Variants of a minibinder against CheW

The target is CheW, a bacterial chemotaxis protein that couples chemoreceptors to the kinase CheA. The site consists mostly of β-strands, where hydrophobic side chains lie among charged ones.

The target sequence: MEEYQLVVFRLGKEEYGVDIAKVQEIVRIQEITRIPQAPSFVEGIVNLRGKIIPIVDLKKRFNLEGEEVSERDKRVIVVNVSNQTIGIVVDSVSEIIRISREDIEPPPPIVAGIEAAYIEGVGKIDKRLIILLNIEKILTEKEKEEIKALKVS

Our starting binder, 73 residues in three helices: MSKELAEEAIRLADDVQEAIRRRDPGSYENFKRAALRLIDFVDKHDLDKYAGQHGPRFDEAIKMYRIFKGLYQ

Backbone model:
């Protein structure tokens, strides 16, 4: 029986999930150092115990609209993507859930204004819909190269 | 840092994983309680700085600590 453990987070009005196996750490947003001339979807970097982590704003990356949220509630989820470690800024992190593969449906062509290519599936639990992000595909190869260029001191 | 402290951190992390695998109604509160025990123990003994020094199971416990501390603090 296949089950996933998801970190559930919010971007705007929608709930998203990422496989906890891809998550390294969750930190508060105040650690971000801005980088001049970074691509618009890049918030900056965070230094975590000597490791420089580029930080991506998914709301900007996906051009999502949403209400302004308290900085206290915002989090950075540190994940592994294609042999890189990056942080993603989210509006809040609510919980860790378990979900059966059987409860995850293929994504429609577009869900929450995001193309299906970026989504692994849509899970339903306790009358909530959780959009499972395909974390390996949220950045294009070009964007991955742009992020690599930022890590060059 | 003693082997005993590392082993207890590992045990507390195992408790968190067991809580996640359970499907009972209310399992979220059991999970949160287990996670807070791991957080409190690692913080009390300042164990985070020993990541990489006591084997892969200790490293996994510290990884879980770093995730859950960010979730609940």
């Amino acid at each position: 029986m296949e089950e996933y453990q998801l970190v559930v987070f919010r971007l705007g009005k929608e709930e998203y999930g990422v496989d906890i196996a891809k998550v390294q750490e969750i930190v508060r947003i105040q650690e971000i150092t801005r980088i001049p001339q970074a691509p618009s979807f890049v918030e900056g970097i965070v230094n975590l115990r000597g490791k420089i982590i580029p930080i991506v704003d998914l709301k900007k990356r996906f051009n999502l609209e949403g209400e302004e949220v308290s900085e206290r509630d915002k989090r950075v989820i540190v994940v592994n993507v294609s042999n890189q470690t990056i942080g993603i800024v989210v509006d809040s992190v609510s919980e860790i859930i378990r979900i059966s593969r059987e409860d995850i449906e293929p994504p429609p062509p577009i869900v929450a204004g995001i193309e299906a290519a970026y989504i692994e599936g849509v899970g339903k639990i306790d009358k909530r819909l959780i959009i499972l992000l395909n974390i390996e595909k949220i950045l294009t190869e070009k964007e991955k190269e742009e992020i690599k260029a930022l890590k060059v001191s | 840092m003693s082997k005993e402290l590392a082993e207890e951190a590992i045990r507390l992390a195992d408790d968190v994983q067991e809580a996640i695998r359970r499907r009972d109604p209310g399992s979220y509160e059991n999970f949160k309680r287990a996670a807070l025990r791991l957080i409190d123990f690692v913080d009390k003994h300042d164990l985070d700085k020993y990541a990489g020094q006591h084997g892969p199971r200790f490293d996994e416990a510290i990884k879980m600590y770093r995730i859950f501390k960010g979730l609940y603090q």

Everything said here about binding rests on computed structures and scores, not on measurements. Each mutation is made in the binder, on the running best, which at first is the starting design.

1. We begin with Q73S, at the binder's last residue, whose backbone hydrogen-bonds to CheW R28 and R75. The mutant scores about the same, and we keep glutamine. Serine makes both bonds too, presumably because they need only the backbone.

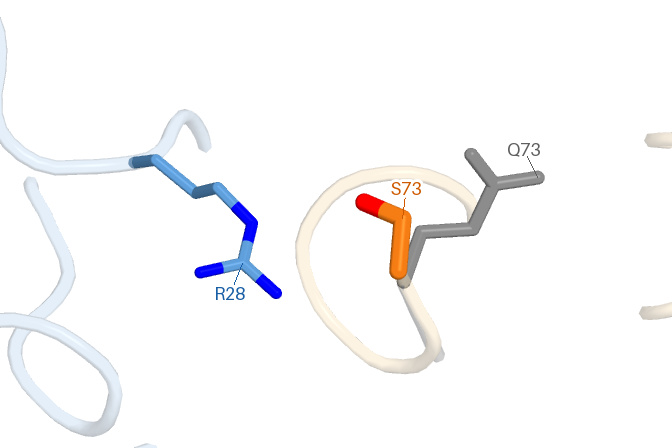
Q73S beside CheW R28, with the old side chain gray, the new one orange and the target blue. These views use one predicted model apiece and draw its polar contacts as dashes; the text follows the consensus of the predictions, so the two can differ.

2. R66N changes a helix 3 arginine that rests against CheW E25 and R49. This mutant is predicted to bind far more weakly. Asparagine still touches target E25 and makes a backbone hydrogen bond with I26, but leaves R49. Arginine's reach and its positive charge near E25 probably both matter.

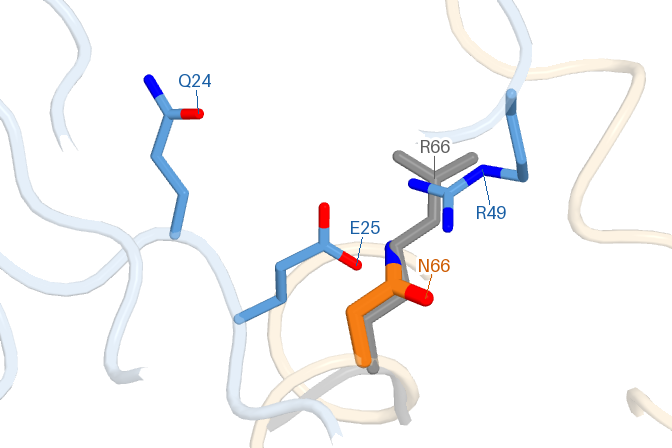
R66N with CheW Q24, E25 and R49.

3. Also on helix 3, K63R replaces a lysine lying against CheW Q24. The mutant is predicted to bind more tightly and becomes the running best. Arginine keeps that contact and hydrogen-bonds to the backbone of target I20 and V23, while binder R66 gains a backbone bond with target I26. The guanidinium group, with its several donors, likely anchors the helix by bridging two carbonyls.

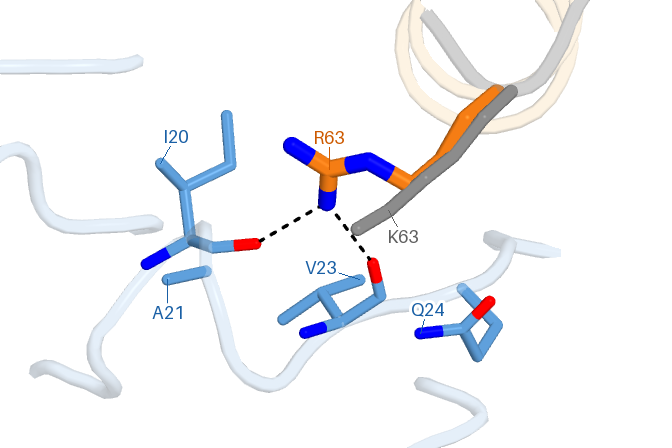
K63R with CheW I20, A21, V23 and Q24.

4. G70E adds a side chain to helix 3 where glycine's backbone bonds to CheW R75. By the score it is inferior, so glycine stays. Glutamate touches target I26 and forms salt bridges with R28 and R75, but binder Q73 loses its bond to target R28, and binder Q17 its bond to target Q5. Making room for it may shift the binder at a cost the salt bridges cannot repay.

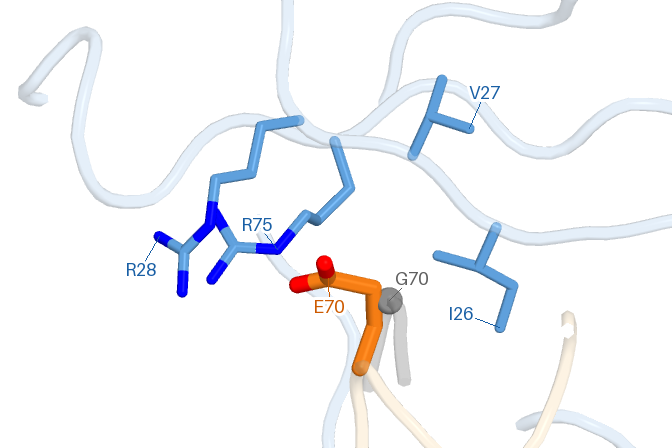
G70E with CheW I26, V27, R28 and R75.

5. R63H exchanges the arginine that bonds to the backbone of CheW I20 and V23 and touches Q24. The result is far inferior by the score. Histidine keeps the target V23 and Q24 contacts but misses I20, and binder R66 parts from target R49. Histidine seems too short to bridge both backbone sites.

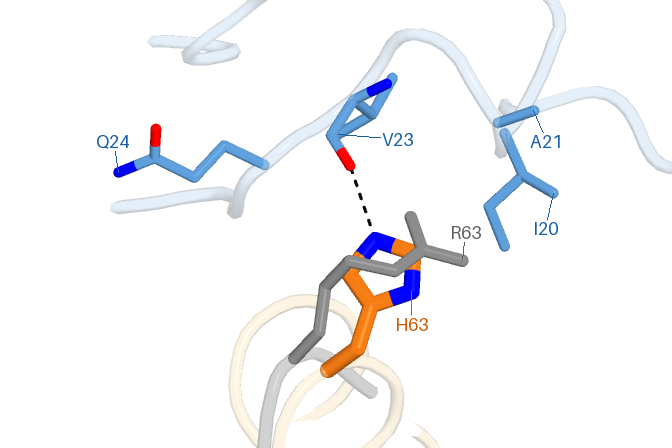
R63H with CheW I20, A21, V23 and Q24.

6. R63M puts methionine in place of that same backbone-bonding arginine. Predicted binding is much weaker, and arginine remains. Methionine only grazes CheW V23 and Q24, which suggests that length without hydrogen-bond donors is not enough.

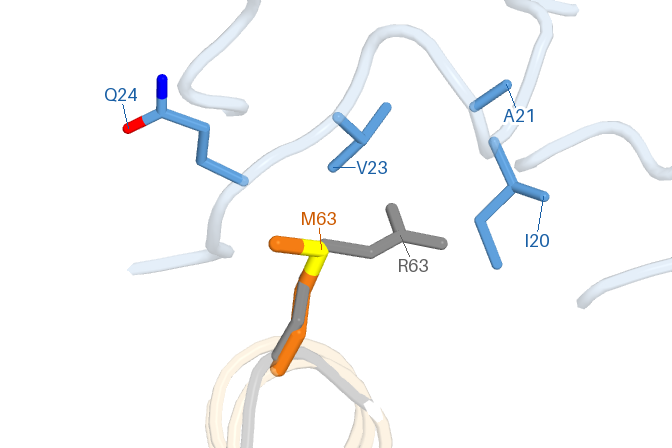
R63M with CheW I20, A21, V23 and Q24.

7. H54E alters a loop residue that has no lasting contact with CheW. The score hardly moves, and histidine stays. Glutamate finds no steady partner either, as we might expect away from the interface.

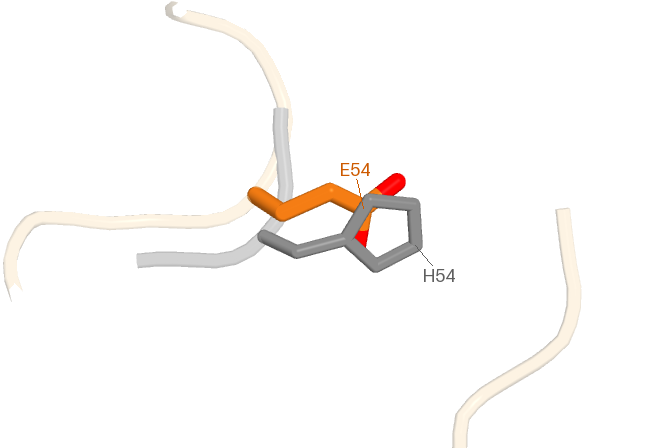
H54E, with no target residue near enough to draw.

8. L71F enlarges a helix 3 leucine that sits on CheW V93 and E95. The mutant comes out level with the running best and is set aside. Phenylalanine also reaches target I26, S94 and I96, so wider contact need not improve the prediction.

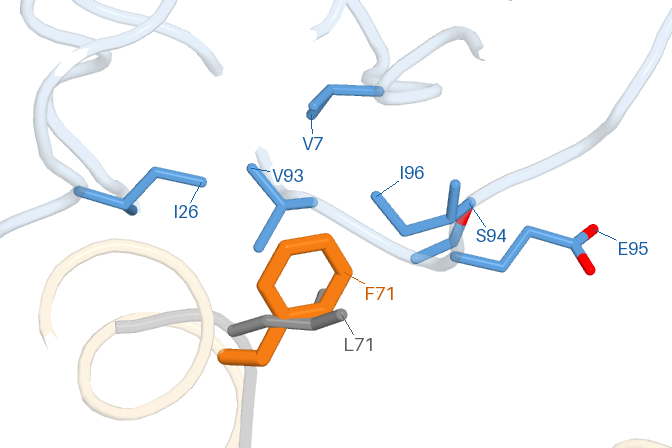
L71F with CheW I26, V93, S94, E95 and I96.

9. On helix 1, I20Y replaces the binder's own I20, which touches CheW Q5. Predicted binding is essentially unchanged, and we keep isoleucine. Tyrosine spreads over target Q5, I96 and R98 and bonds to the backbone of I97 and R98. Binder Q17, R21 and F31 lose contacts, however, perhaps offsetting the gain.

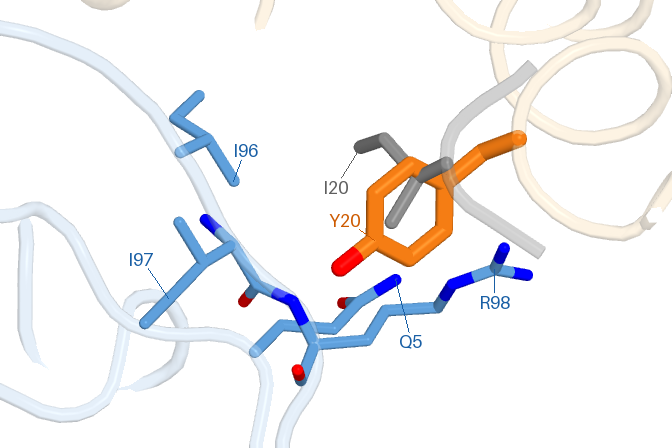
I20Y with CheW Q5, I96, I97 and R98.

10. L71A trims the leucine resting on CheW V93 and E95. It scores much like the running best, which stands. Alanine merely brushes target I26, V93 and I96, while binder R23 gains a salt bridge with target E3. With phenylalanine also tolerated, size appears to matter little here.

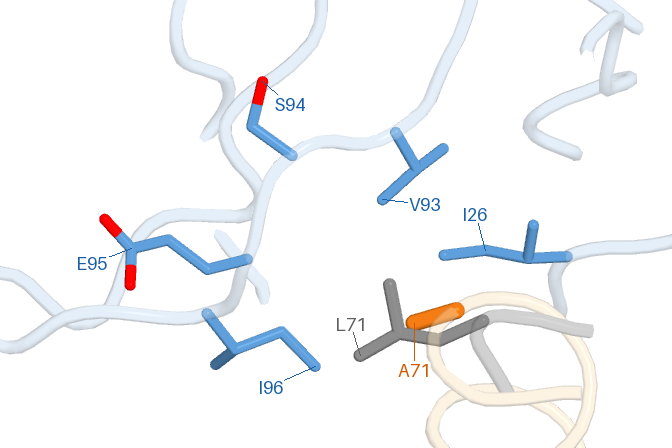
L71A with CheW I26, V93, S94, E95 and I96.

11. R66E reverses the charge of the arginine that contacts CheW E25 and R49 and shares a backbone bond with I26. The score rates it far inferior. The backbone bond survives, but glutamate loses target R49 and sets a negative charge against E25. Repulsion probably contributes, though neutral asparagine's poor showing suggests that losing arginine is costly in itself.

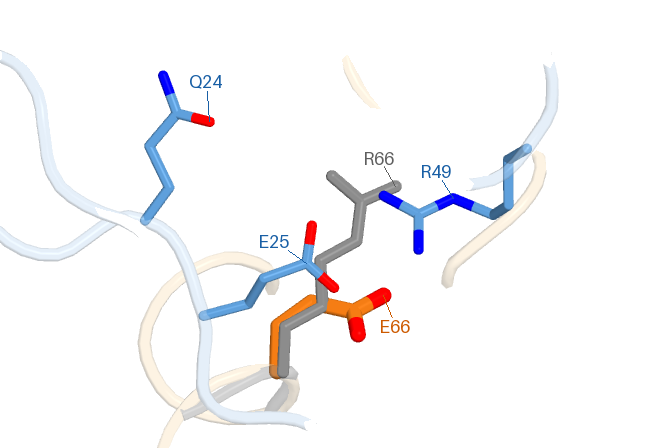
R66E with CheW Q24, E25 and R49.

12. F68T substitutes a small polar residue for a helix 3 phenylalanine that leans on CheW I96. The mutant is superior by the score, and we carry it forward. Threonine makes no persistent target contact, so the contacts do not explain the gain. Possibly removing the ring lets the helix settle more easily.

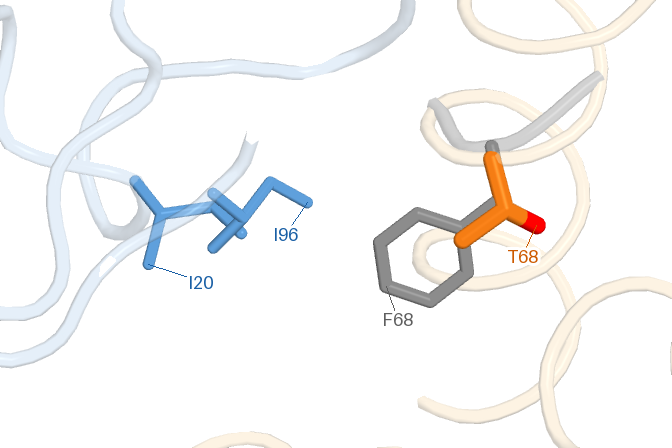
F68T with CheW I20 and I96.

13. R23H changes a loop arginine lying against CheW R98. We see no real change in predicted binding, and arginine stays. Histidine keeps the contact and adds a hydrogen bond to R98, which is apparently worth little.

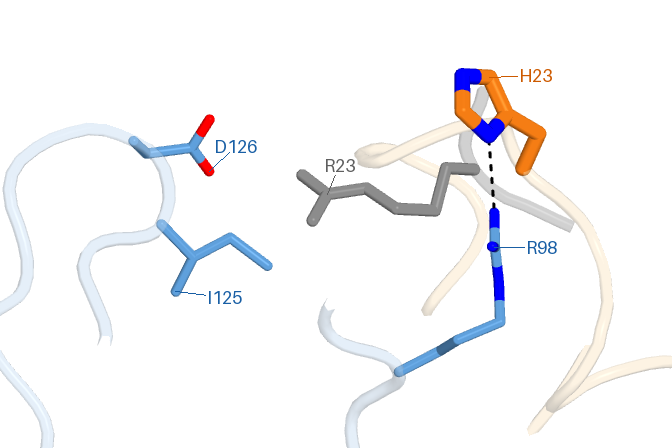
R23H with CheW R98, I125 and D126.

14. Q17K replaces the helix 1 glutamine that hydrogen-bonds to CheW Q5. The two designs score about equally, so glutamine is retained. Lysine holds no regular contact with the target, suggesting that the bond is dispensable.

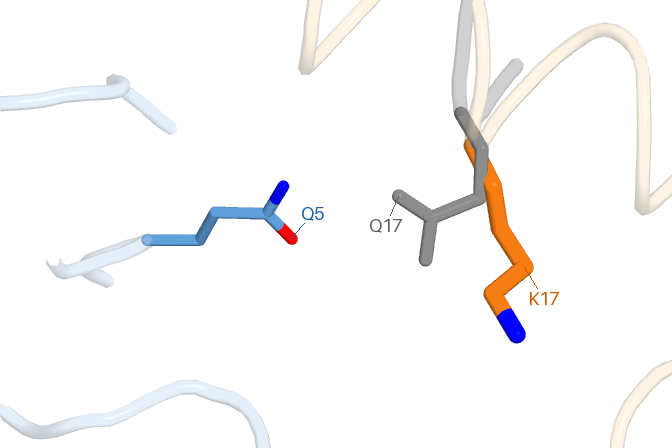
Q17K with CheW Q5.

15. On helix 2, F31R puts a charge where phenylalanine touches CheW I96. This mutant is predicted to bind more tightly and takes over as the running best. Arginine forms a salt bridge with target E95 and a hydrogen bond to the I96 backbone, and binder Y28 comes to rest on target E95. This stretch of strand seems better matched by a positive donor than by a hydrophobic ring.

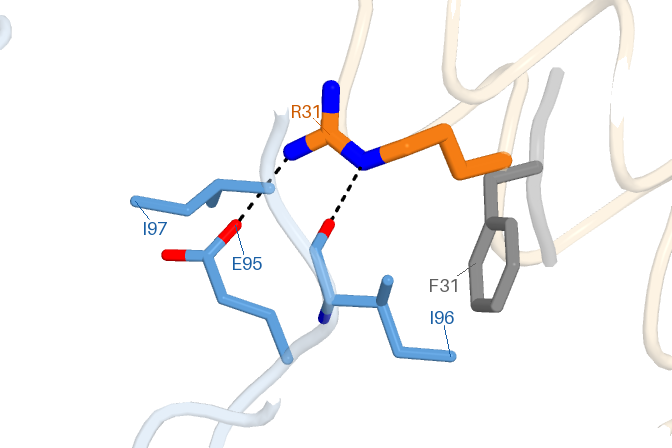
F31R with CheW E95, I96 and I97.

16. I67H alters the helix 3 isoleucine nestled among CheW I20, V23 and I26. It is predicted to bind far more weakly. Histidine touches target I20 and V23 and bonds to the V23 backbone, but loses I26; contact with target R98 passes from binder R23 to R21. A polar ring likely fits this hydrophobic patch poorly.

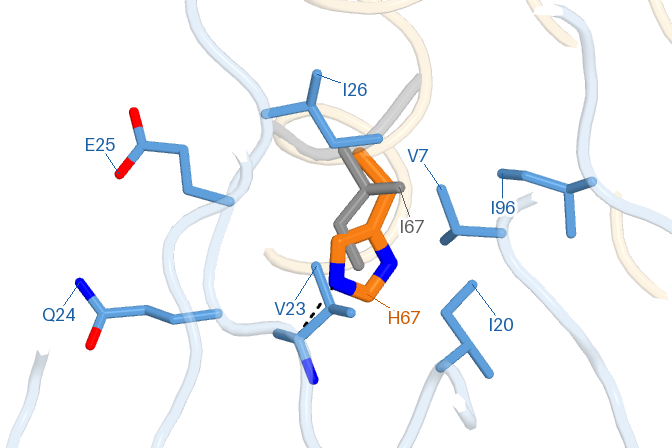
I67H with CheW residues including I20, V23 and I26.

17. I67W sets a large aromatic where that isoleucine meets CheW I20, V23 and I26. By the score it is far inferior, and isoleucine stays. Tryptophan likewise bonds to the target V23 backbone and loses I26. Binder I20 and R21 gain contacts around target R98, but binder R63 loses both its bonds to the target backbone. The bulky ring probably displaces that anchor.

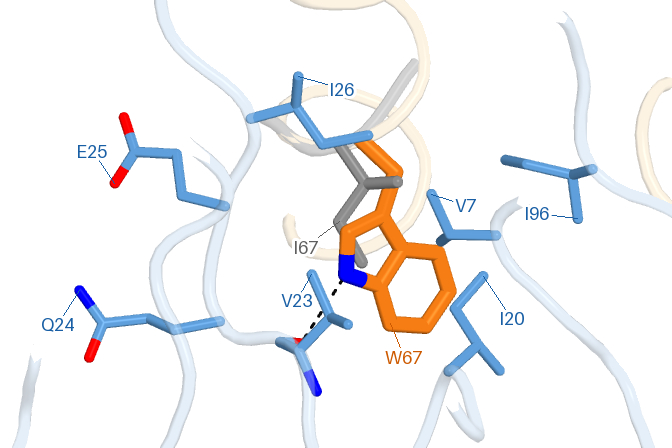
I67W with CheW residues including I20, V23 and I26.

The best design overall is K63R+F68T+F31R. It is predicted to bind far more tightly than the start, and its interface is modelled with confidence.

Its sequence: MSKELAEEAIRLADDVQEAIRRRDPGSYENRKRAALRLIDFVDKHDLDKYAGQHGPRFDEAIRMYRITKGLYQ

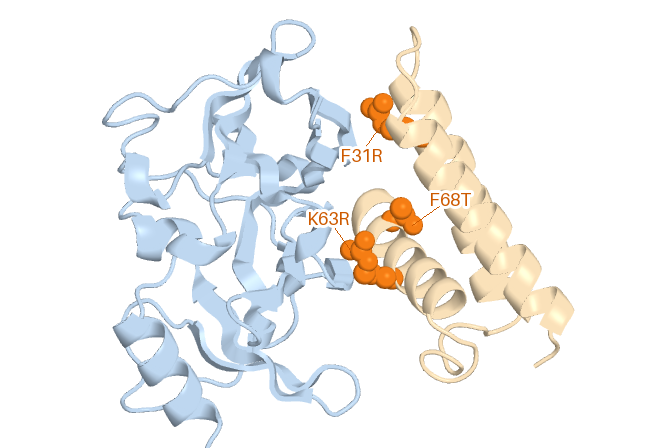
The final complex, with CheW pale blue, the binder pale orange and the side chains of K63R+F68T+F31R as orange spheres.

So what does CheW want from a binder? The predictions favor a helix 3 anchored along target I20 to I26 by three side chains: arginine at binder position 63 to bond with the backbone, arginine at 66 to lie against target E25 and R49, and a compact hydrophobic isoleucine at 67. They also favor arginine at binder position 31, facing target E95 and the I96 backbone, and threonine over phenylalanine at 68. Binder positions 17, 20, 23, 54, 71 and 73 tolerate the substitutions tried.

The predictions argue against shorter or nonpolar replacements for the binder's R63, asparagine or an acid at 66, rings at 67, and glutamate in place of glycine at 70. Extra contacts alone are a poor guide to predicted binding, especially when they come at the expense of existing ones.